The target is a bacterial 4-carboxymuconolactone decarboxylase.

Target sequence: MSDVTERGLKFFAEIMGDERAEQMRQGITSDGFGAAIGKLATDYAFGAVWTRDGLERKQRSLVVIGVLIAQRQLLELKNHIRIGLTNGLTVREIEEALIQTLPYVGFPAVASATTAIVEVLREQGLDTTTRTAEERGML

Starting minibinder: SIDIPKDATPEEREEHYRKWDRVLSRAIANPDASPEERAKYKEMSEQIMDQYMKNNGPSFILLFI

Here is the predicted structure of the unmutated complex.
Amino acid sequence: MSDVTERGLKFFAEIMGDERAEQMRQGITSDGFGAAIGKLATDYAFGAVWTRDGLERKQRSLVVIGVLIAQRQLLELKNHIRIGLTNGLTVREIEEALIQTLPYVGFPAVASATTAIVEVLREQGLDTTTRTAEERGML
Amino acid sequence: SIDIPKDATPEEREEHYRKWDRVLSRAIANPDASPEERAKYKEMSEQIMDQYMKNNGPSFILLFI
Repeated sequence: MSDVTERGLKFFAEIMGDERAEQMRQGITSDGFGAAIGKLATDYAFGAVWTRDGLERKQRSLVVIGVLIAQRQLLELKNHIRIGLTNGLTVREIEEALIQTLPYVGFPAVASATTAIVEVLREQGLDTTTRTAEERGML
Repeated sequence: SIDIPKDATPEEREEHYRKWDRVLSRAIANPDASPEERAKYKEMSEQIMDQYMKNNGPSFILLFI
């Protein structure tokens, strides 16, 4: 297994867990449909791009989040909010990224993205409304 | 049911995953849910992800790039 593939599978394990990373390893070495595309994504996206120097991982997540908001790819956006949190983005940084896209993508795209983002934050126990209310009462 | 219908087309499998991801994400986010209910919904969320990965193979990674 090449070094780029091992880096890609390690990145995948960080976001999906070791069991799923092992299933991916087995799938990309098979001759089934999708194996080559899965390997290209593992090697190119994760092993060769996400692991580059020059930007921190959370900065890379912000770039991807902005693109997905503009493309209105809401499931992929939700996945990249989950990844962004793993890469160290805070709720405030995610909110500021959403705001930053507004002049360029328009209110309808931001509204759709807001709904998707809030759903992920709540699923992760990072509900800004609940935490903000608790913090106000404690501060 | 969260189980993918066995005769589902690729389009139907993707729609099933997107639907259940949304439903379970909202259920986990419900402030009235007990810790036991949230744990159950999180387990169900893992199950739909595993089913989708099993049915789509390694191209599943495309949802994460």

All structures and binding outcomes here are computational predictions, and none has been measured.

## Binder positions 46, 53 and 59

With tyrosine in place of both Glu46 and Met53, and leucine in place of Ser59, the first mutant is predicted to bind worse than the starting binder, which remains the working design. Glu46 forms a salt bridge with the target's Arg20, Met53 lies against its Arg20, Gln23 and Met24, and Ser59 only grazes its Gly34. The mutant cannot be placed reliably, so lost charge and added bulk are only possible explanations.

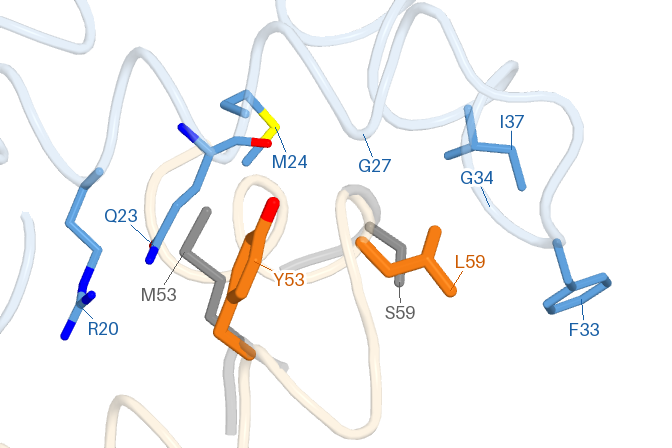
Tyrosine in place of Met53 and leucine in place of Ser59 near target Arg20, Met24 and Gly34, with old side chains gray, new ones orange and target residues blue. The close-ups each come from a single predicted structure, whose polar contacts are dashed; the discussion ignores those that don't recur across predictions.

## Binder positions 29, 59 and 60

Leucine in place of Ala29, glycine in place of Ser59 and tryptophan in place of Phe60 together weaken the modelled interaction. Ala29 normally touches the target's Arg122, and Phe60 its Met16. The new contacts are uncertain, but larger side chains might crowd either site, and glycine might loosen the third helix.

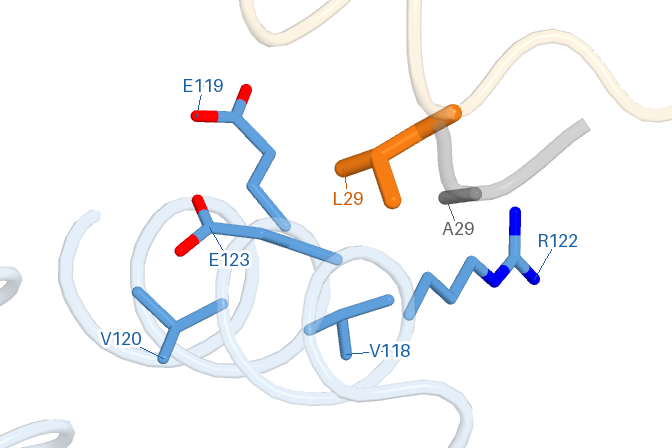
Leucine in place of Ala29 beside target Glu119, Arg122 and Glu123.

## Binder position 64

Proline in place of Phe64 is expected to hurt, and leaves the binding mode unresolved. The phenylalanine nestles among the target's Met16, Asn79 and Ile83 while its backbone hydrogen-bonds to His80. Proline removes the aromatic ring and constrains the backbone, probably disturbing both kinds of contact.

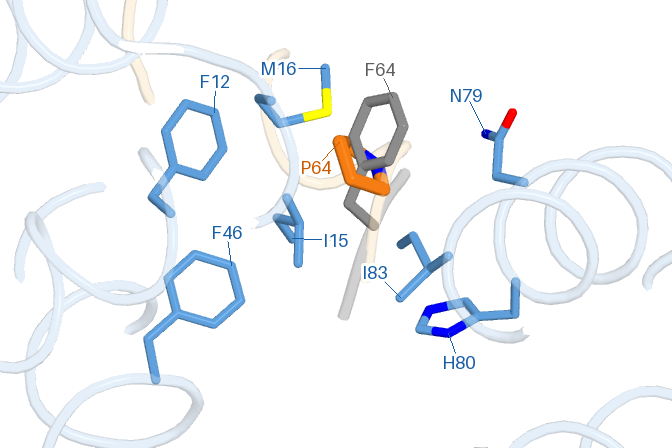
Proline in place of Phe64 near target Met16, Asn79, His80 and Ile83.

## Binder position 21

Asparagine in place of Asp21 leaves predicted binding about the same and is not kept. The aspartate touches the target's Leu75 and pairs with its Lys78 and Arg82, whereas the neutral amide finds no lasting partner. These salt bridges may contribute little, or small gains elsewhere, such as a hydrogen bond from binder Lys42 to the backbone of target Glu123, may compensate.

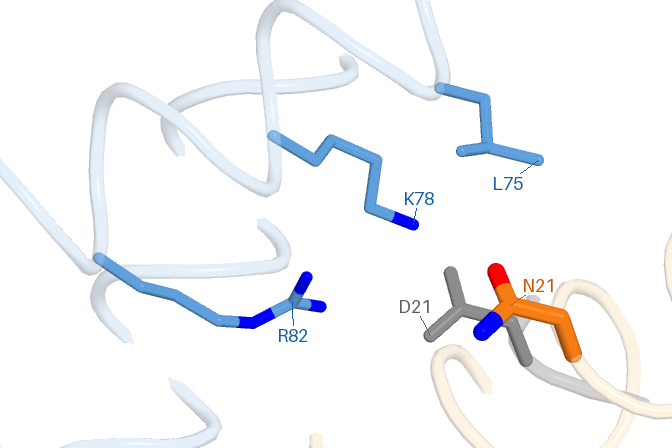
Asparagine in place of Asp21 near target Leu75, Lys78 and Arg82.

## Binder position 28

The modelled interaction is essentially unchanged by leucine in place of Ile28. Either isomer rests against the target's Glu123, suggesting that the exact branching matters little. The working design keeps isoleucine.

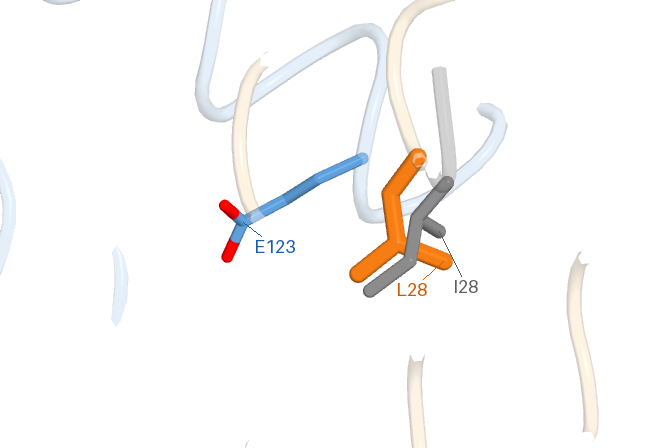
Leucine in place of Ile28 beside target Glu123.

## Binder position 29

Glutamate in place of Ala29 is predicted to diminish binding. An acid could in principle pair with the target's Arg122, which the alanine touches, but no dependable complex emerges. The longer side chain may not fit, and the target's acidic Glu119 and Glu123 are also close.

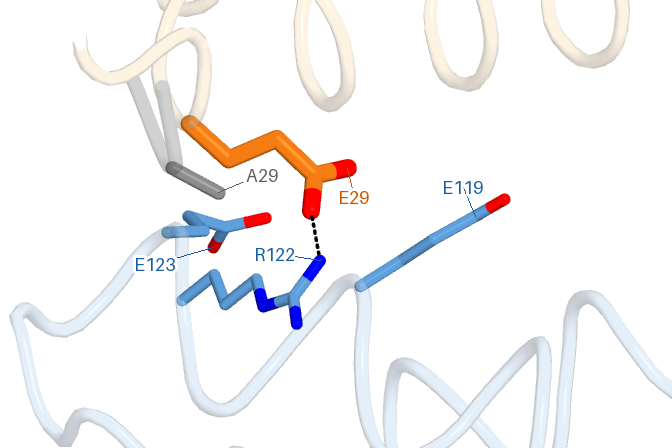
Glutamate in place of Ala29 near target Glu119, Arg122 and Glu123.

## Binder positions 25, 58 and 64

A mutant with glutamate in place of Ser25, glycine in place of Pro58 and aspartate in place of Phe64 is predicted to bind worse. Ser25 hydrogen-bonds to the target's Glu123, which a glutamate could repel. Pro58 covers the target's Met24, Gly27, Gly34 and Ala35, and Phe64 fills a largely nonpolar site ill suited to a charge. Without a trustworthy model, the loss cannot be assigned to one substitution.

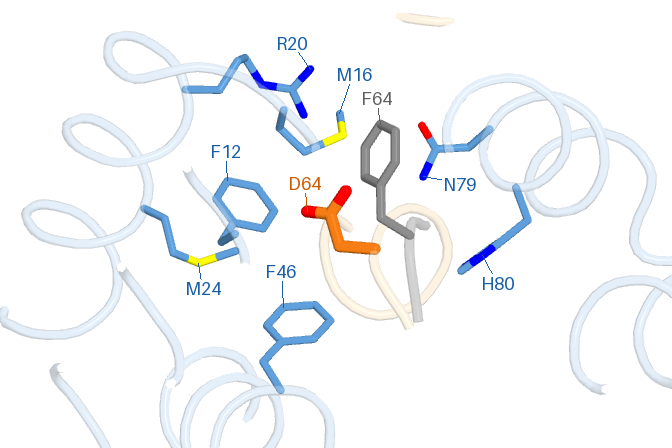
Aspartate in place of Phe64 near target Met16, Phe46, Asn79 and His80.

## Binder positions 18, 21 and 50

The modelled interaction gets weaker with methionine in place of Arg18, glutamate in place of Asp21 and tryptophan in place of Asp50. The original residues form salt bridges with the target: Arg18 with Glu76, Asp21 with Lys78 and Arg82, and Asp50 with Arg20. Only position 21 keeps its charge, so lost pairing may matter, although the mutant's placement is too uncertain to tell.

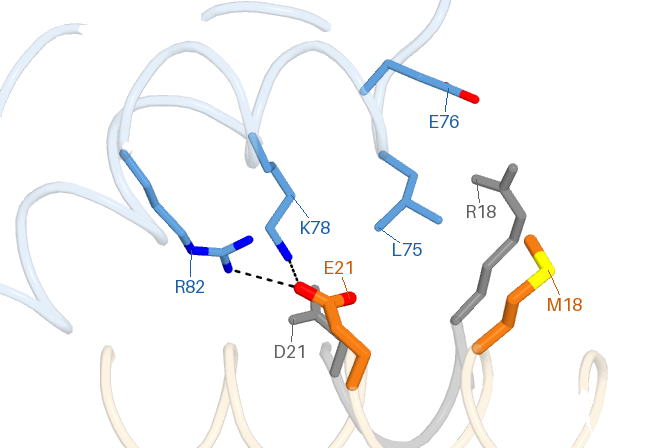
Methionine in place of Arg18 and glutamate in place of Asp21 near target Leu75, Glu76, Lys78 and Arg82.

## Binder position 29 again

Aspartate in place of Ala29 is expected to hurt, and gives no clear bound arrangement. Shortening the acid thus offers no rescue. The spot beside the target's Arg122 may simply suit a small methyl group, and aspartate is also a poorer helix former than alanine.

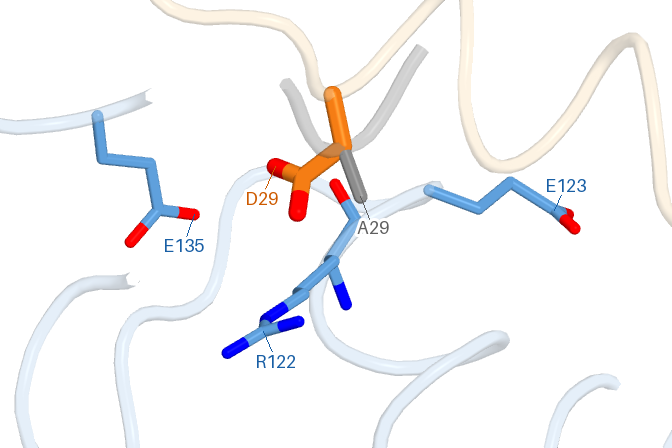
Aspartate in place of Ala29 near target Arg122 and Glu123.

## Binder positions 17, 49 and 63

Phenylalanine in place of both Tyr17 and Leu63, with tyrosine in place of Met49, is predicted to diminish binding. Tyr17 and Leu63 flank the target's Leu75, and Met49 lies along its Met16 and Arg20. Rigid rings may fit poorly where flexible chains sat, but the new contacts cannot be established.

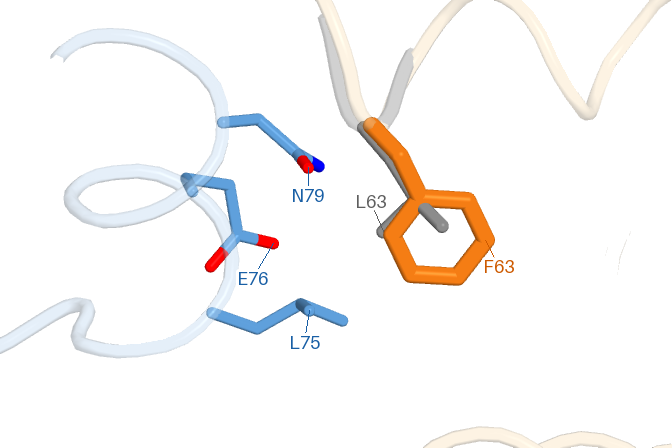
Phenylalanine in place of Leu63 near target Leu75, Glu76 and Asn79.

## Binder position 18

On its own, methionine in place of Arg18 makes no appreciable difference to predicted binding and is not adopted. It retains arginine's contact with the target's Leu75 while giving up the salt bridge to Glu76, and the backbone of binder Ile65 gains a hydrogen bond to target His80. That salt bridge appears dispensable, which points to positions 21 and 50 in the earlier mutant containing Met18.

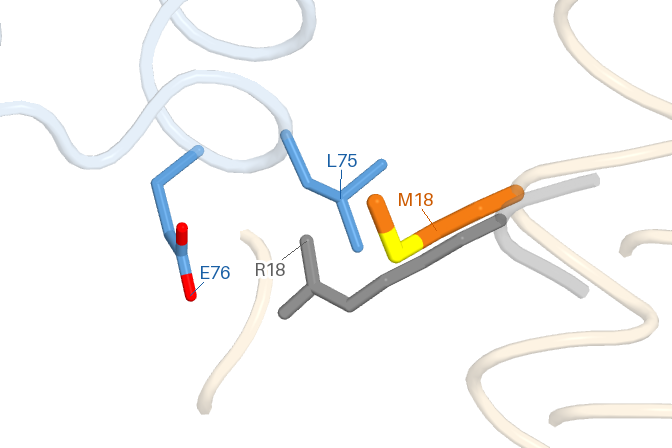
Methionine in place of Arg18 beside target Leu75 and Glu76.

## Binder positions 18, 62 and 64

With tyrosine in place of Arg18, phenylalanine in place of Leu62 and tryptophan in place of Phe64, the modelled interaction gets much stronger. This mutant becomes the working design.

Tyr18 stays against the target's Leu75, without the salt bridge to Glu76. Phe62 reaches the target's Ala41 as well as Ile37, and Trp64 presents a broader ring to the same partners that phenylalanine had. Binder Phe60 now also meets target Phe12 and Met24, and the Ile65 backbone bonds to target His80, while a few contacts lapse, including binder Asp21 with target Lys78. Fuller coverage of nonpolar surface is a plausible cause, though no single substitution can be credited.

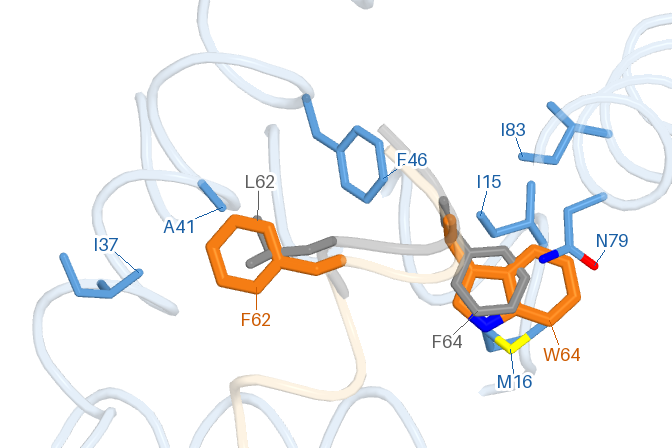
Phenylalanine in place of Leu62 and tryptophan in place of Phe64 near target Met16, Ile37, Ala41 and Ile83.

## Binder positions 18, 28 and 64

Arginine in place of Tyr18, glutamate in place of Ile28 and phenylalanine in place of Trp64 give a mutant predicted to bind far worse than the working design. It has no convincing docked structure. The reversions withdraw ring surface from the target's Leu75 and its Met16 and Ile83 site, but Glu28 could also be repelled by target Glu123, so the effects remain entangled.

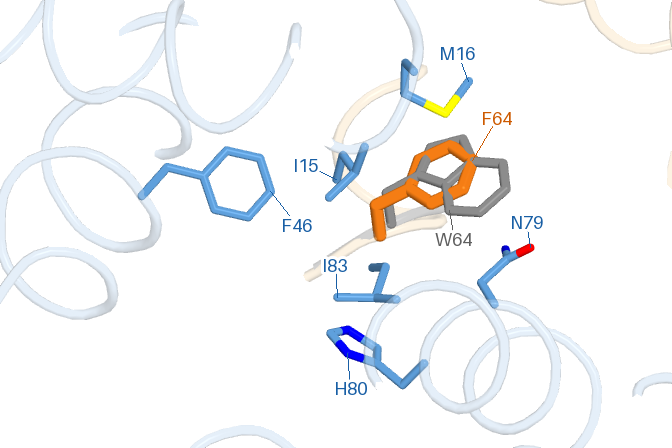
Phenylalanine in place of Trp64 near target Met16, Asn79 and Ile83.

## Binder positions 21, 46 and 50

Asparagine in place of both Asp21 and Asp50, with aspartate in place of Glu46, is expected to hurt greatly. The new contacts are unresolved. Asp21 pairs with the target's Arg82, but asparagine was tolerated there in the starting binder. Suspicion therefore falls on the acids holding target Arg20, one shortened and the other neutralized.

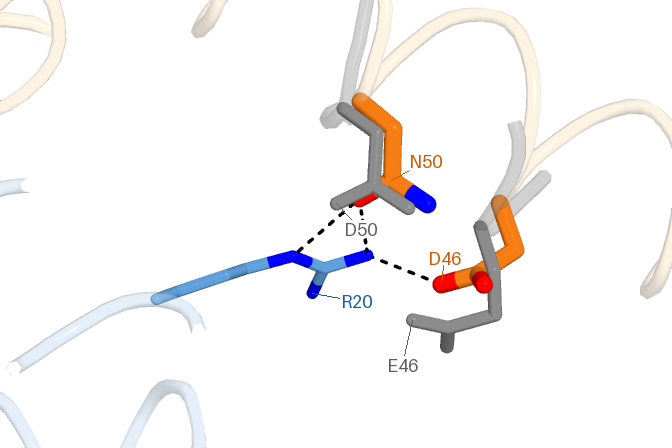
Aspartate in place of Glu46 and asparagine in place of Asp50 beside target Arg20.

## Binder positions 18, 62 and 65

Predicted binding drops steeply with lysine in place of Tyr18, tyrosine in place of Phe62 and valine in place of Ile65. Lys18 still touches the target's Leu75, but Tyr62 loses its hold on Ile37 and Ala41. The shorter Val65 keeps the target's Ala45, Phe46 and His80 but misses Ala41. Binder Phe60 also leaves target Met24, and Asp21 regains target Lys78 while approaching the like-charged Glu123. Poorer nonpolar packing seems a likely contributor.

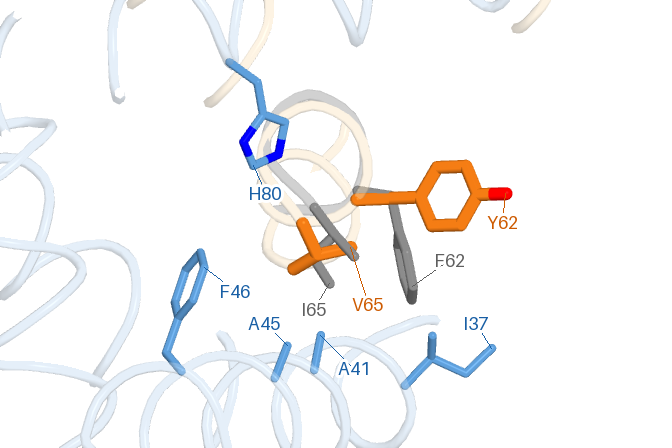
Tyrosine in place of Phe62 and valine in place of Ile65 near target Ile37, Ala41, Ala45 and Phe46.

## Binder positions 46, 60 and 61

The modelled interaction gets far weaker with proline in place of Glu46, histidine in place of Phe60 and arginine in place of Ile61. Phe60 and Ile61 cover a hydrophobic target surface that includes Phe12, Met16, Met24 and Phe46, where polar or charged groups would be costly to bury. Proline cannot pair with target Arg20 and may kink the second helix. These remain inferences, since the mutant cannot be positioned with confidence.

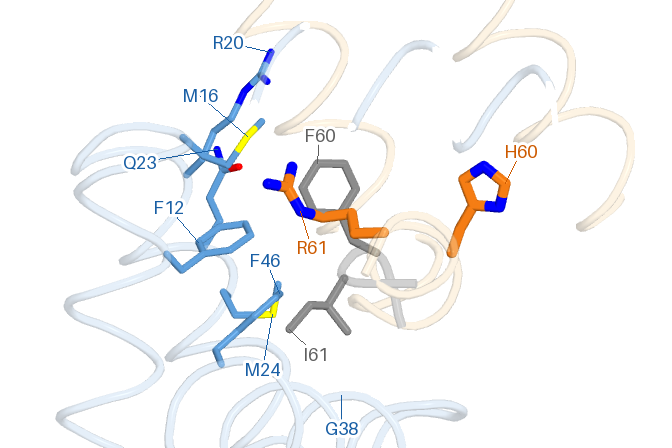
Histidine in place of Phe60 and arginine in place of Ile61 near target Phe12, Met16, Met24 and Phe46.

## Binder position 29 once more

Serine in place of Ala29 is predicted to bind worse. It touches the target's Arg122 just as alanine does, so the contacts do not explain the loss. Alanine's compactness and strong helix preference may account for its advantage over every replacement tried.

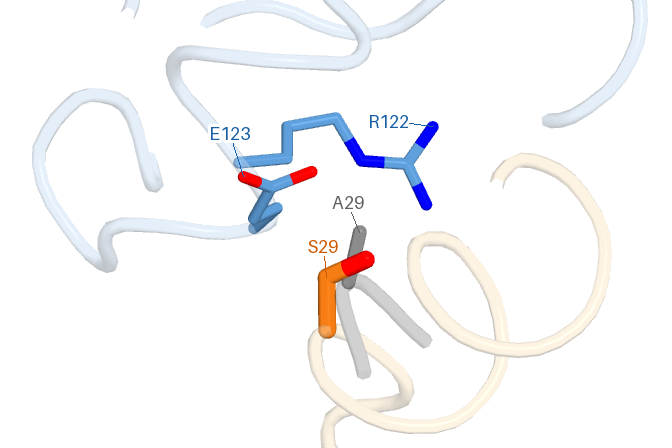
Serine in place of Ala29 beside target Arg122 and Glu123.

## Binder position 49

Lysine in place of Met49 is predicted to boost binding greatly, and is carried forward. Its long chain preserves methionine's contacts with the target's Met16 and Arg20, although it brings a positive charge close to that arginine. Binder Tyr18 gains a hydrogen bond to target Asn79 and Phe60 reaches target Arg20, while Met53 loses touch with target Phe12. The local contacts do not explain the gain. Lysine might steady the helix by pairing with the binder's own Glu46, but that is conjecture.

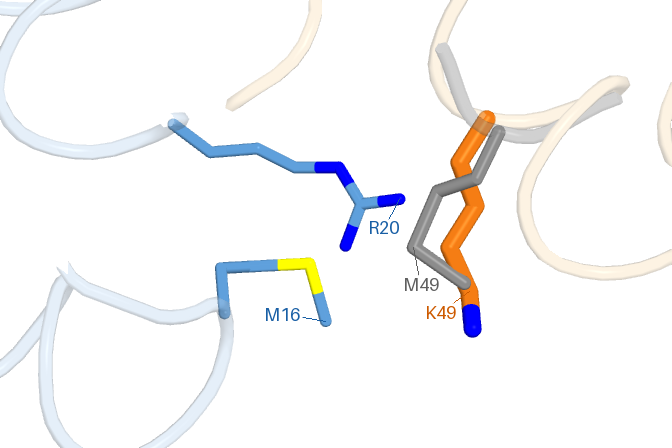
Lysine in place of Met49 beside target Met16 and Arg20.

## What the target asks of a binder

The best design overall carries Tyr18, Lys49, Phe62 and Trp64. It has a confidently modelled interface and is predicted to bind far better than the starting binder.

Final sequence: SIDIPKDATPEEREEHYYKWDRVLSRAIANPDASPEERAKYKEMSEQIKDQYMKNNGPSFIFLWI

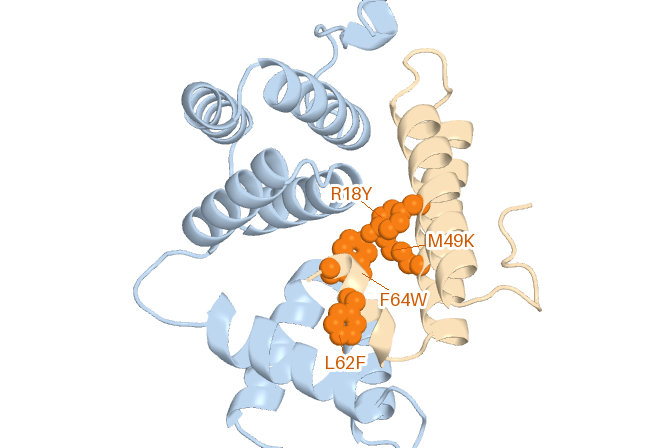
The final complex, with the target pale blue, the binder pale orange and side chains that differ from the start as orange spheres.

The predictions favor a hydrophobic binder C terminus, with Phe60, Ile61, Phe62, Trp64 and Ile65 covering the target's Phe12, Met16, Met24, Ile37, Ala41, Phe46 and Ile83. Backbone hydrogen bonds from binder positions 63 and 65 to target Asn79 and His80 complete this anchor. Tyrosine at 18 suits the target's Leu75 and Asn79, although its benefit is seen only together with Phe62 and Trp64.

Around target Arg20, the models favor keeping the acids Glu46 and Asp50, with a flexible lysine at 49. Binder position 29 does best as alanine, while 21 accepts asparagine and 28 accepts leucine in the starting binder. The predictions argue against proline at 64 and, on the evidence of combined substitutions, against charged, polar or smaller side chains in the hydrophobic anchor.